# Redesigning a Minibinder Against DNA Polymerase Subunit Beta

The target is DNA polymerase subunit beta from a Gammaproteobacteria bacterium.

Target sequence: MNHKIMQSIAKLLNKLTLKASQIDDIEVMWLYGSQAKGTAHSESDIDLAIAFKNFTLSEIDRKLRPQELSLIWSEQLNLSDGKLSIIDINTVPVYLAFNVVEYGNVIYSNNNAREFKEIQRIYSQYEFEMIEYKV

Starting design, a 69-residue minibinder: NESPREKALIVAAEALDALIALLKAILAAGPGGEEAEETSDLLTDVKVVGREVKMEIKFIREEREWRQQ

The two are predicted to dock like this:
Amino acid sequence: MNHKIMQSIAKLLNKLTLKASQIDDIEVMWLYGSQAKGTAHSESDIDLAIAFKNFTLSEIDRKLRPQELSLIWSEQLNLSDGKLSIIDINTVPVYLAFNVVEYGNVIYSNNNAREFKEIQRIYSQYEFEMIEYKV
Amino acid sequence: NESPREKALIVAAEALDALIALLKAILAAGPGGEEAEETSDLLTDVKVVGREVKMEIKFIREEREWRQQ
Repeated sequence: MNHKIMQSIAKLLNKLTLKASQIDDIEVMWLYGSQAKGTAHSESDIDLAIAFKNFTLSEIDRKLRPQELSLIWSEQLNLSDGKLSIIDINTVPVYLAFNVVEYGNVIYSNNNAREFKEIQRIYSQYEFEMIEYKV
Repeated sequence: NESPREKALIVAAEALDALIALLKAILAAGPGGEEAEETSDLLTDVKVVGREVKMEIKFIREEREWRQQ
């Protein structure tokens, strides 16, 4: 792996972690995808998953929240279009949520209890879906 | 392979990209004051919706690939 690329990504992740710490609505943030697996190259996306605190938003606002955040952070960090992807861990398909918690890394947490709850929920949901499909 | 929903989302994404281009052109033409602010706010909202539509397309495609394994 290219040392210069690793230094650049690490600096960017540190900036993202700092930004997450400044937003009360962010409880846990995972890095997942190629960056977490160590298979990233210079053109690879940065894939983040967030456990958000506020569940009282409208359905539409909850769907748009991760996209609004990805736009804001991309503009603040001068990232090219499509470089940063953010998902809400509570609204995505179970197979994706499972990949996040199984193969991803927590890079920011402001609520360890919430982190544990999401891991338990996702494993339980994944096990249930595997039974429904395989059996 | 592509569901009717996926096809509709692709069309929506293309329309939103065109609207983004239009709003950028309007801003570049130089309206001032309140009109520029309203156009810029709309541009931001359209970008957010466009990102969500593209993410939904990505989820549909990734789930299809996952289920084929």

Nobody has made or tested any binder described here; the structures and the effects on binding are all computed predictions.

## Round 1: R67Q

The predicted binding call for R67Q was much weaker than the baseline, which at this point was the starting design. Arg67 sits near the end of the binder's second helix, where it lay against the target's Tyr133. With Gln67, the modelling settled on no reliable arrangement, so there were no new contacts to read. A plausible reason is that glutamine is shorter and uncharged, leaving less to rest against the tyrosine ring. The baseline was kept.

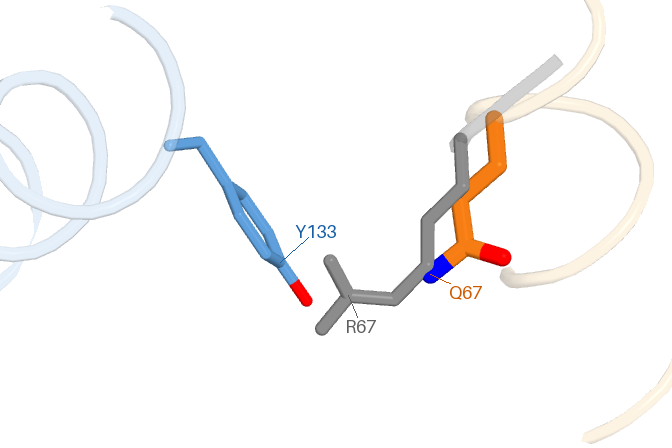
R67Q modelled on the earlier design's pose, with the old side chain in gray, the new one in orange and the target's Tyr133 in blue. In every panel, a dashed line is a polar contact in that particular model; the text counts only contacts that most of the models share.

## Round 2: R51K

With R51K, predicted binding weakened greatly. Arg51, in the same binder helix, packed against the target's Gln67 and Leu71 and hydrogen-bonded to its Ser70. Lys51 gave no trustworthy pose. Lysine keeps the positive charge, so charge alone was probably not what made arginine useful; its broader, flat, polar end group may matter too. The baseline stayed as it was.

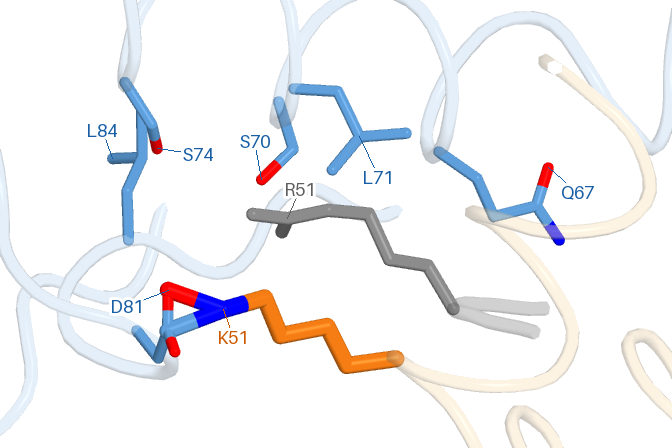
R51K beside the target's Gln67, Ser70, Leu71, Ser74, Asp81 and Leu84.

## Round 3: E63Y

If I had to sum up the predicted effect of E63Y in a word, it would be "neutral". Glu63 packed on the target's Tyr95, and its backbone hydrogen-bonded to that same residue. Tyr63 kept the packing but lost the backbone bond. Elsewhere, the binder's Glu52 gained a salt bridge with the target's Lys63, while Phe59 lost its contact with Pro93 and Glu62 its contact with Tyr95. These gains and losses may roughly cancel. The mutation was not carried forward.

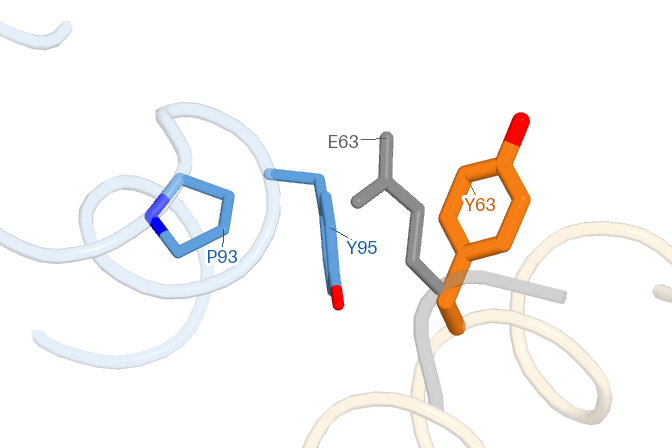
E63Y beside the target's Pro93 and Tyr95.

## Round 4: R51Y

R51Y in the binder, compared with the baseline, produced far looser predicted binding. The arginine's packing on the target's Gln67 and Leu71 and its hydrogen bond to Ser70 were replaced by no dependable pose. Tyrosine is large and carries a polar hydroxyl, but it lacks arginine's charge and flexibility, which may be why it was a poor substitute. The baseline still had Arg51.

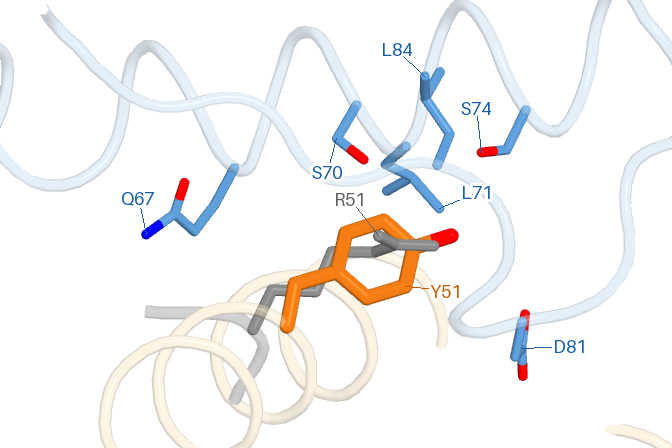
R51Y beside the target's Gln67, Ser70, Leu71, Ser74, Asp81 and Leu84.

## Round 5: M55K

The predicted call for M55K was binding much weaker than the baseline's. Met55, midway along the interface helix, packed on Ile87, which lies in a strand of the target. Lys55 left the model without a convincing pose. Setting a charged group beside a greasy isoleucine is usually unfavorable, and that is the likeliest reading here. Met55 was retained.

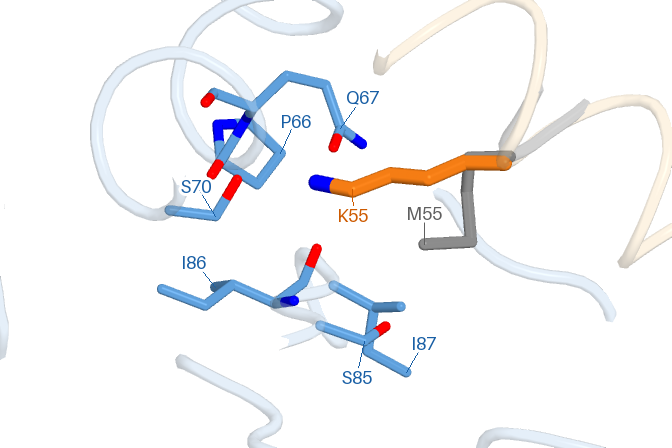
M55K modelled on the earlier design's pose, beside the target's Pro66, Gln67, Ser70, Ser85, Ile86 and Ile87.

## Round 6: R51S

With R51S, binding was predicted to weaken greatly. Arg51 had combined packing on the target's Gln67 and Leu71 with a hydrogen bond to Ser70; for Ser51, no pose could be relied on. Serine is polar but very short, so it probably cannot replace arginine's reach. The baseline was unchanged.

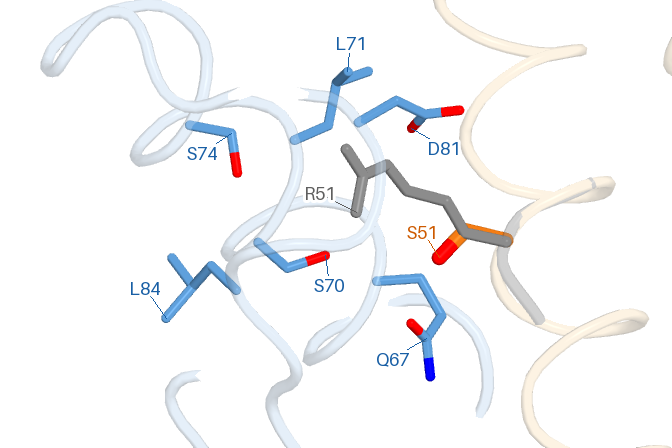
R51S modelled on the earlier design's pose, beside the target's Gln67, Ser70, Leu71, Ser74, Asp81 and Leu84.

## Round 7: R51V

Summed up in a word, the prediction for R51V was "worse", and by a large margin. The same arginine contacts with Gln67, Leu71 and Ser70 were at stake, and Val51 again yielded no credible pose. Valine could offer a nonpolar surface to Leu71, but its side chain cannot hydrogen-bond to Ser70, which may be part of the cost. Arg51 remained in the baseline.

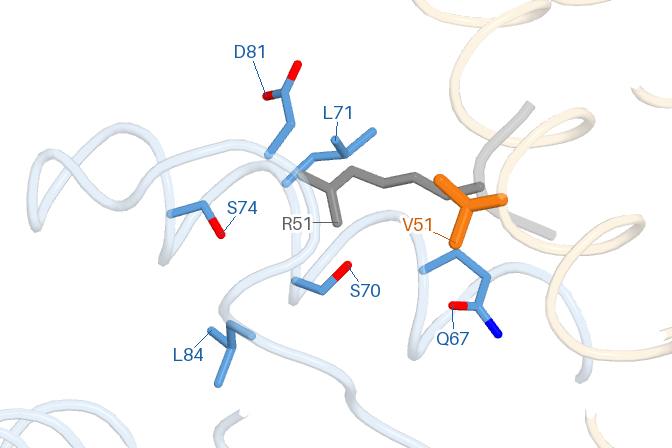
R51V beside the target's Gln67, Ser70, Leu71, Ser74, Asp81 and Leu84.

## Round 8: M55L

M55L, compared with the baseline, produced looser predicted binding, though the drop was less severe than with M55K. Leu55 still packed on the target's Ile87, as Met55 had. The binder's Trp66 even gained packing and a hydrogen bond with the target's Tyr126. The listed contacts therefore do not explain the loss. The baseline kept its methionine.

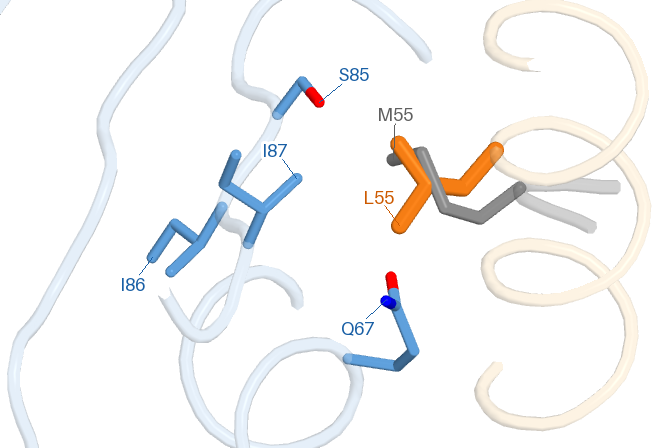
M55L beside the target's Gln67, Ser85, Ile86 and Ile87.

## Round 9: E52Y

The predicted binding call for E52Y was much stronger than the baseline. Glu52 had packed on the target's Lys63, Leu64 and Gln67, with a hydrogen bond to Gln67. Tyr52 gave up the Gln67 contacts but still packed on Lys63 and Leu64. The aromatic ring probably offers a better surface to Leu64 and to lysine's long carbon chain than a small charged group does. E52Y became part of the new baseline.

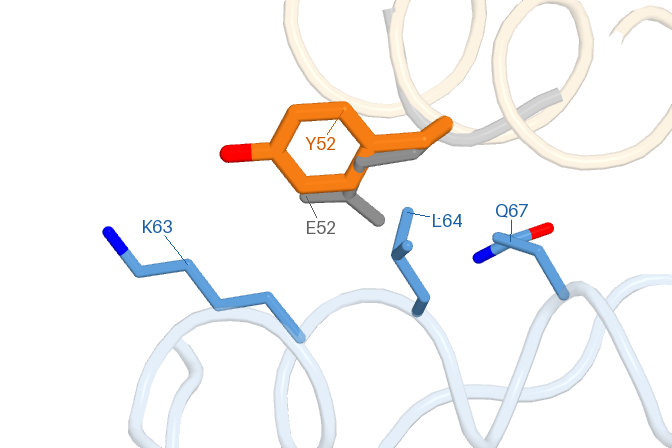
E52Y beside the target's Lys63, Leu64 and Gln67.

## Round 10: E62R

With E62R, predicted binding weakened greatly. Glu62, toward the end of the interface helix, packed on the target's Tyr95. Arg62 produced no confident arrangement. The mutation both lengthens the side chain and reverses its charge, and either change might be poorly tolerated beside Tyr95. The baseline, now carrying Tyr52, was kept.

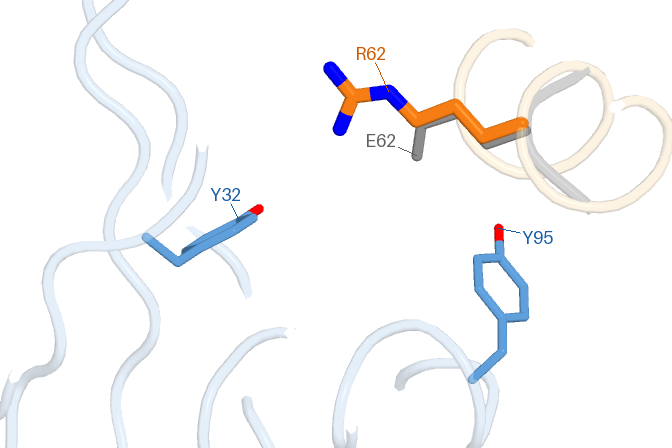
E62R modelled on the earlier design's pose, beside the target's Tyr32 and Tyr95.

## Round 11: R51K

In a word, R51K was predicted to be "worse" when tried again on the Tyr52 baseline. This time there was a pose to examine. Lys51 still packed on the target's Gln67 but lost Leu71 and the hydrogen bond to Ser70. Elsewhere, two binder salt bridges disappeared, Lys47 with the target's Glu75 and Lys58 with its Asp47, while the backbone of Arg67 gained a hydrogen bond to Tyr133. The lost contacts fit the idea that lysine keeps the charge without matching the rest of arginine's role. Arg51 stayed.

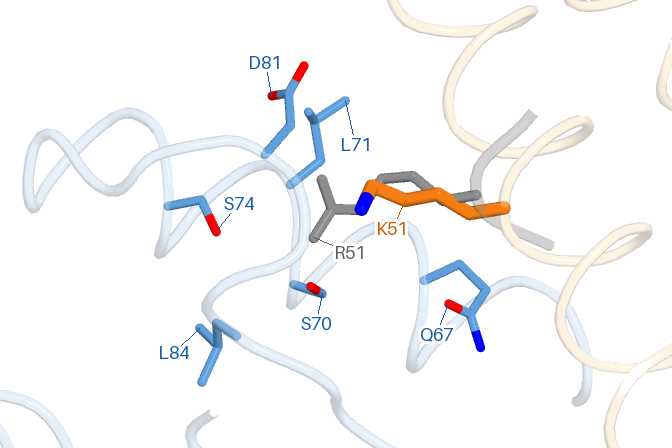
R51K on the Tyr52 baseline, beside the target's Gln67, Ser70, Leu71, Ser74, Asp81 and Leu84.

## Round 12: F59I

F59I, compared with the baseline, produced tighter predicted binding. Phe59 had packed on the target's Ile87, Val92, Pro93 and Leu96, with a backbone hydrogen bond to Tyr95. Ile59 kept that bond and the packing on Pro93 and Leu96, but lost Ile87 and Val92. Fewer contacts do not by themselves explain a gain; perhaps a smaller aliphatic side chain simply suits this nonpolar patch better. F59I joined the baseline.

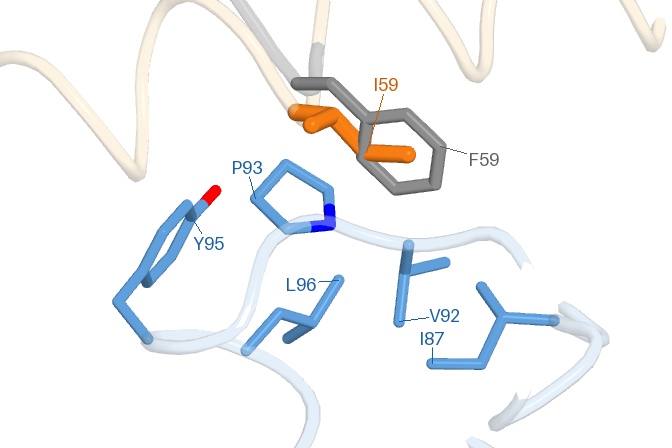
F59I beside the target's Ile87, Val92, Pro93, Tyr95 and Leu96.

## Round 13: I59V

The predicted call for I59V was binding about equal to the baseline's. Val59 held on to Pro93 and the backbone hydrogen bond to Tyr95, but no longer packed on Leu96. The binder's Arg67 also lost its contact with Tyr133. Valine is slightly smaller than isoleucine but just as nonpolar, which may be why little changed. Ile59 was kept.

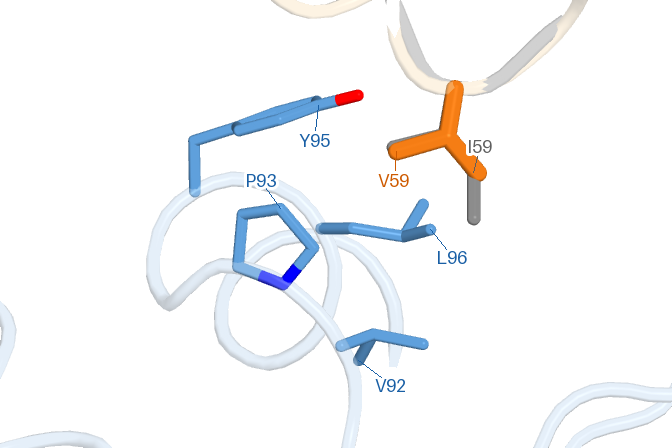
I59V beside the target's Val92, Pro93, Tyr95 and Leu96.

## Round 14: W66N

With W66N, binding was predicted to weaken. Trp66, close to the end of the helix, packed on the target's Tyr95, Tyr126 and Met130; Asn66 reached only Tyr95. The binder's Glu62 and Arg67 also lost their contacts with Tyr95 and Tyr133. A small polar side chain probably cannot cover this largely nonpolar, aromatic surface as tryptophan does. Trp66 stayed in the baseline.

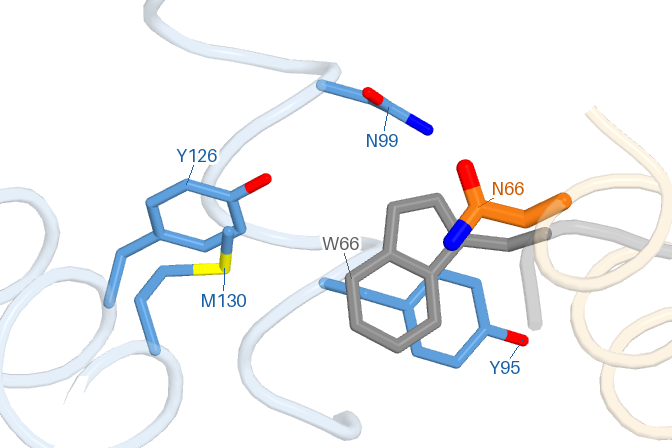
W66N beside the target's Tyr95, Asn99, Tyr126 and Met130.

## Round 15: E62G

If one word had to describe the prediction for E62G, it would be "better". Glu62 had packed on Tyr95, whereas Gly62, with no side chain beyond hydrogen, made only marginal contact with it. The glutamate's packing was evidently dispensable in the model, and relief from its bulk or charge may have helped. Glycine often loosens helices, so this result should not be generalized freely. E62G entered the baseline.

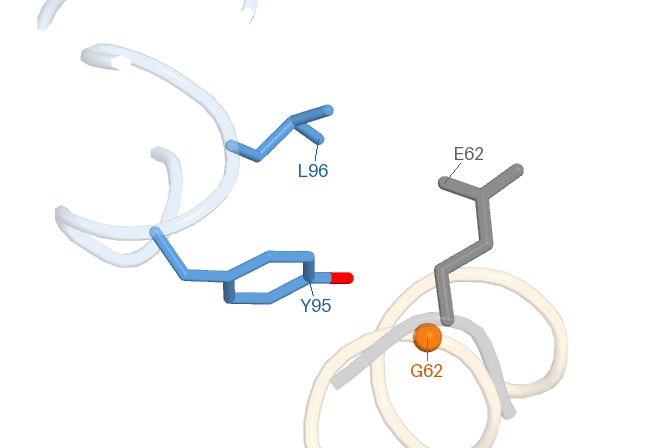
E62G beside the target's Tyr95 and Leu96.

## Round 16: M55Q

M55Q, compared with the baseline, produced equivalent predicted binding. Gln55 still packed on the target's Ile87, as Met55 had, and added a hydrogen bond to Ser85. Glutamine is polar but uncharged, so it may avoid the penalty suspected for lysine here. Met55 was kept.

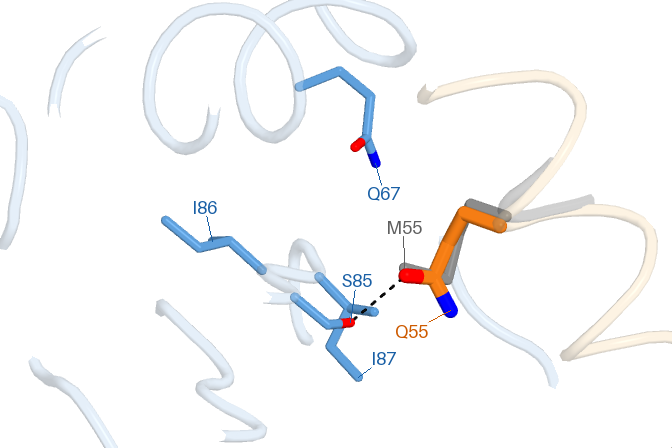
M55Q beside the target's Gln67, Ser85, Ile86 and Ile87.

## The Final Design

The best design overall combined E52Y + F59I + E62G, and its predicted binding was far stronger than the starting design's.

Final design: NESPREKALIVAAEALDALIALLKAILAAGPGGEEAEETSDLLTDVKVVGRYVKMEIKIIRGEREWRQQ

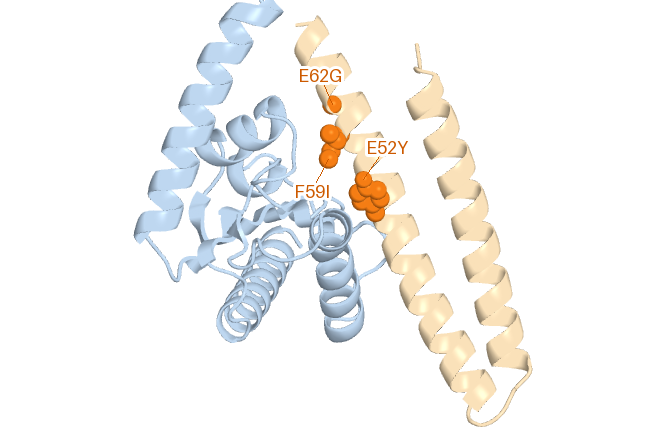
The whole final complex, with the target in pale blue, the binder in pale orange and the side chains that differ from the start as orange spheres.

## What This Target Wants From a Binder

The predictions favor a single binder helix with a different job at each stretch. At position 51 they favor arginine, which packs on the target's Gln67 and Leu71 and hydrogen-bonds to Ser70. Lysine, tyrosine, serine and valine all fared worse. Nearby, position 52 favors an aromatic tyrosine over glutamate against Lys63 and Leu64.

At position 55, facing Ile87, methionine and glutamine were predicted to be about equal, although they were compared only in the later baseline. Lysine is best avoided, and leucine was also weaker for reasons the contacts leave open. Position 59, near Pro93 and Leu96, favors a compact aliphatic side chain: isoleucine beat phenylalanine, and valine matched isoleucine.

Around Tyr95, position 62 favors very little side chain, with arginine the one to avoid, while position 63 accepted either glutamate or tyrosine. Position 66 favors a broad aromatic such as tryptophan over asparagine, to cover Tyr95, Tyr126 and Met130. Arginine is the safer choice at 67, since glutamine looked much worse, but its contact with Tyr133 also vanished in the neutral I59V round, so that contact alone may not be decisive.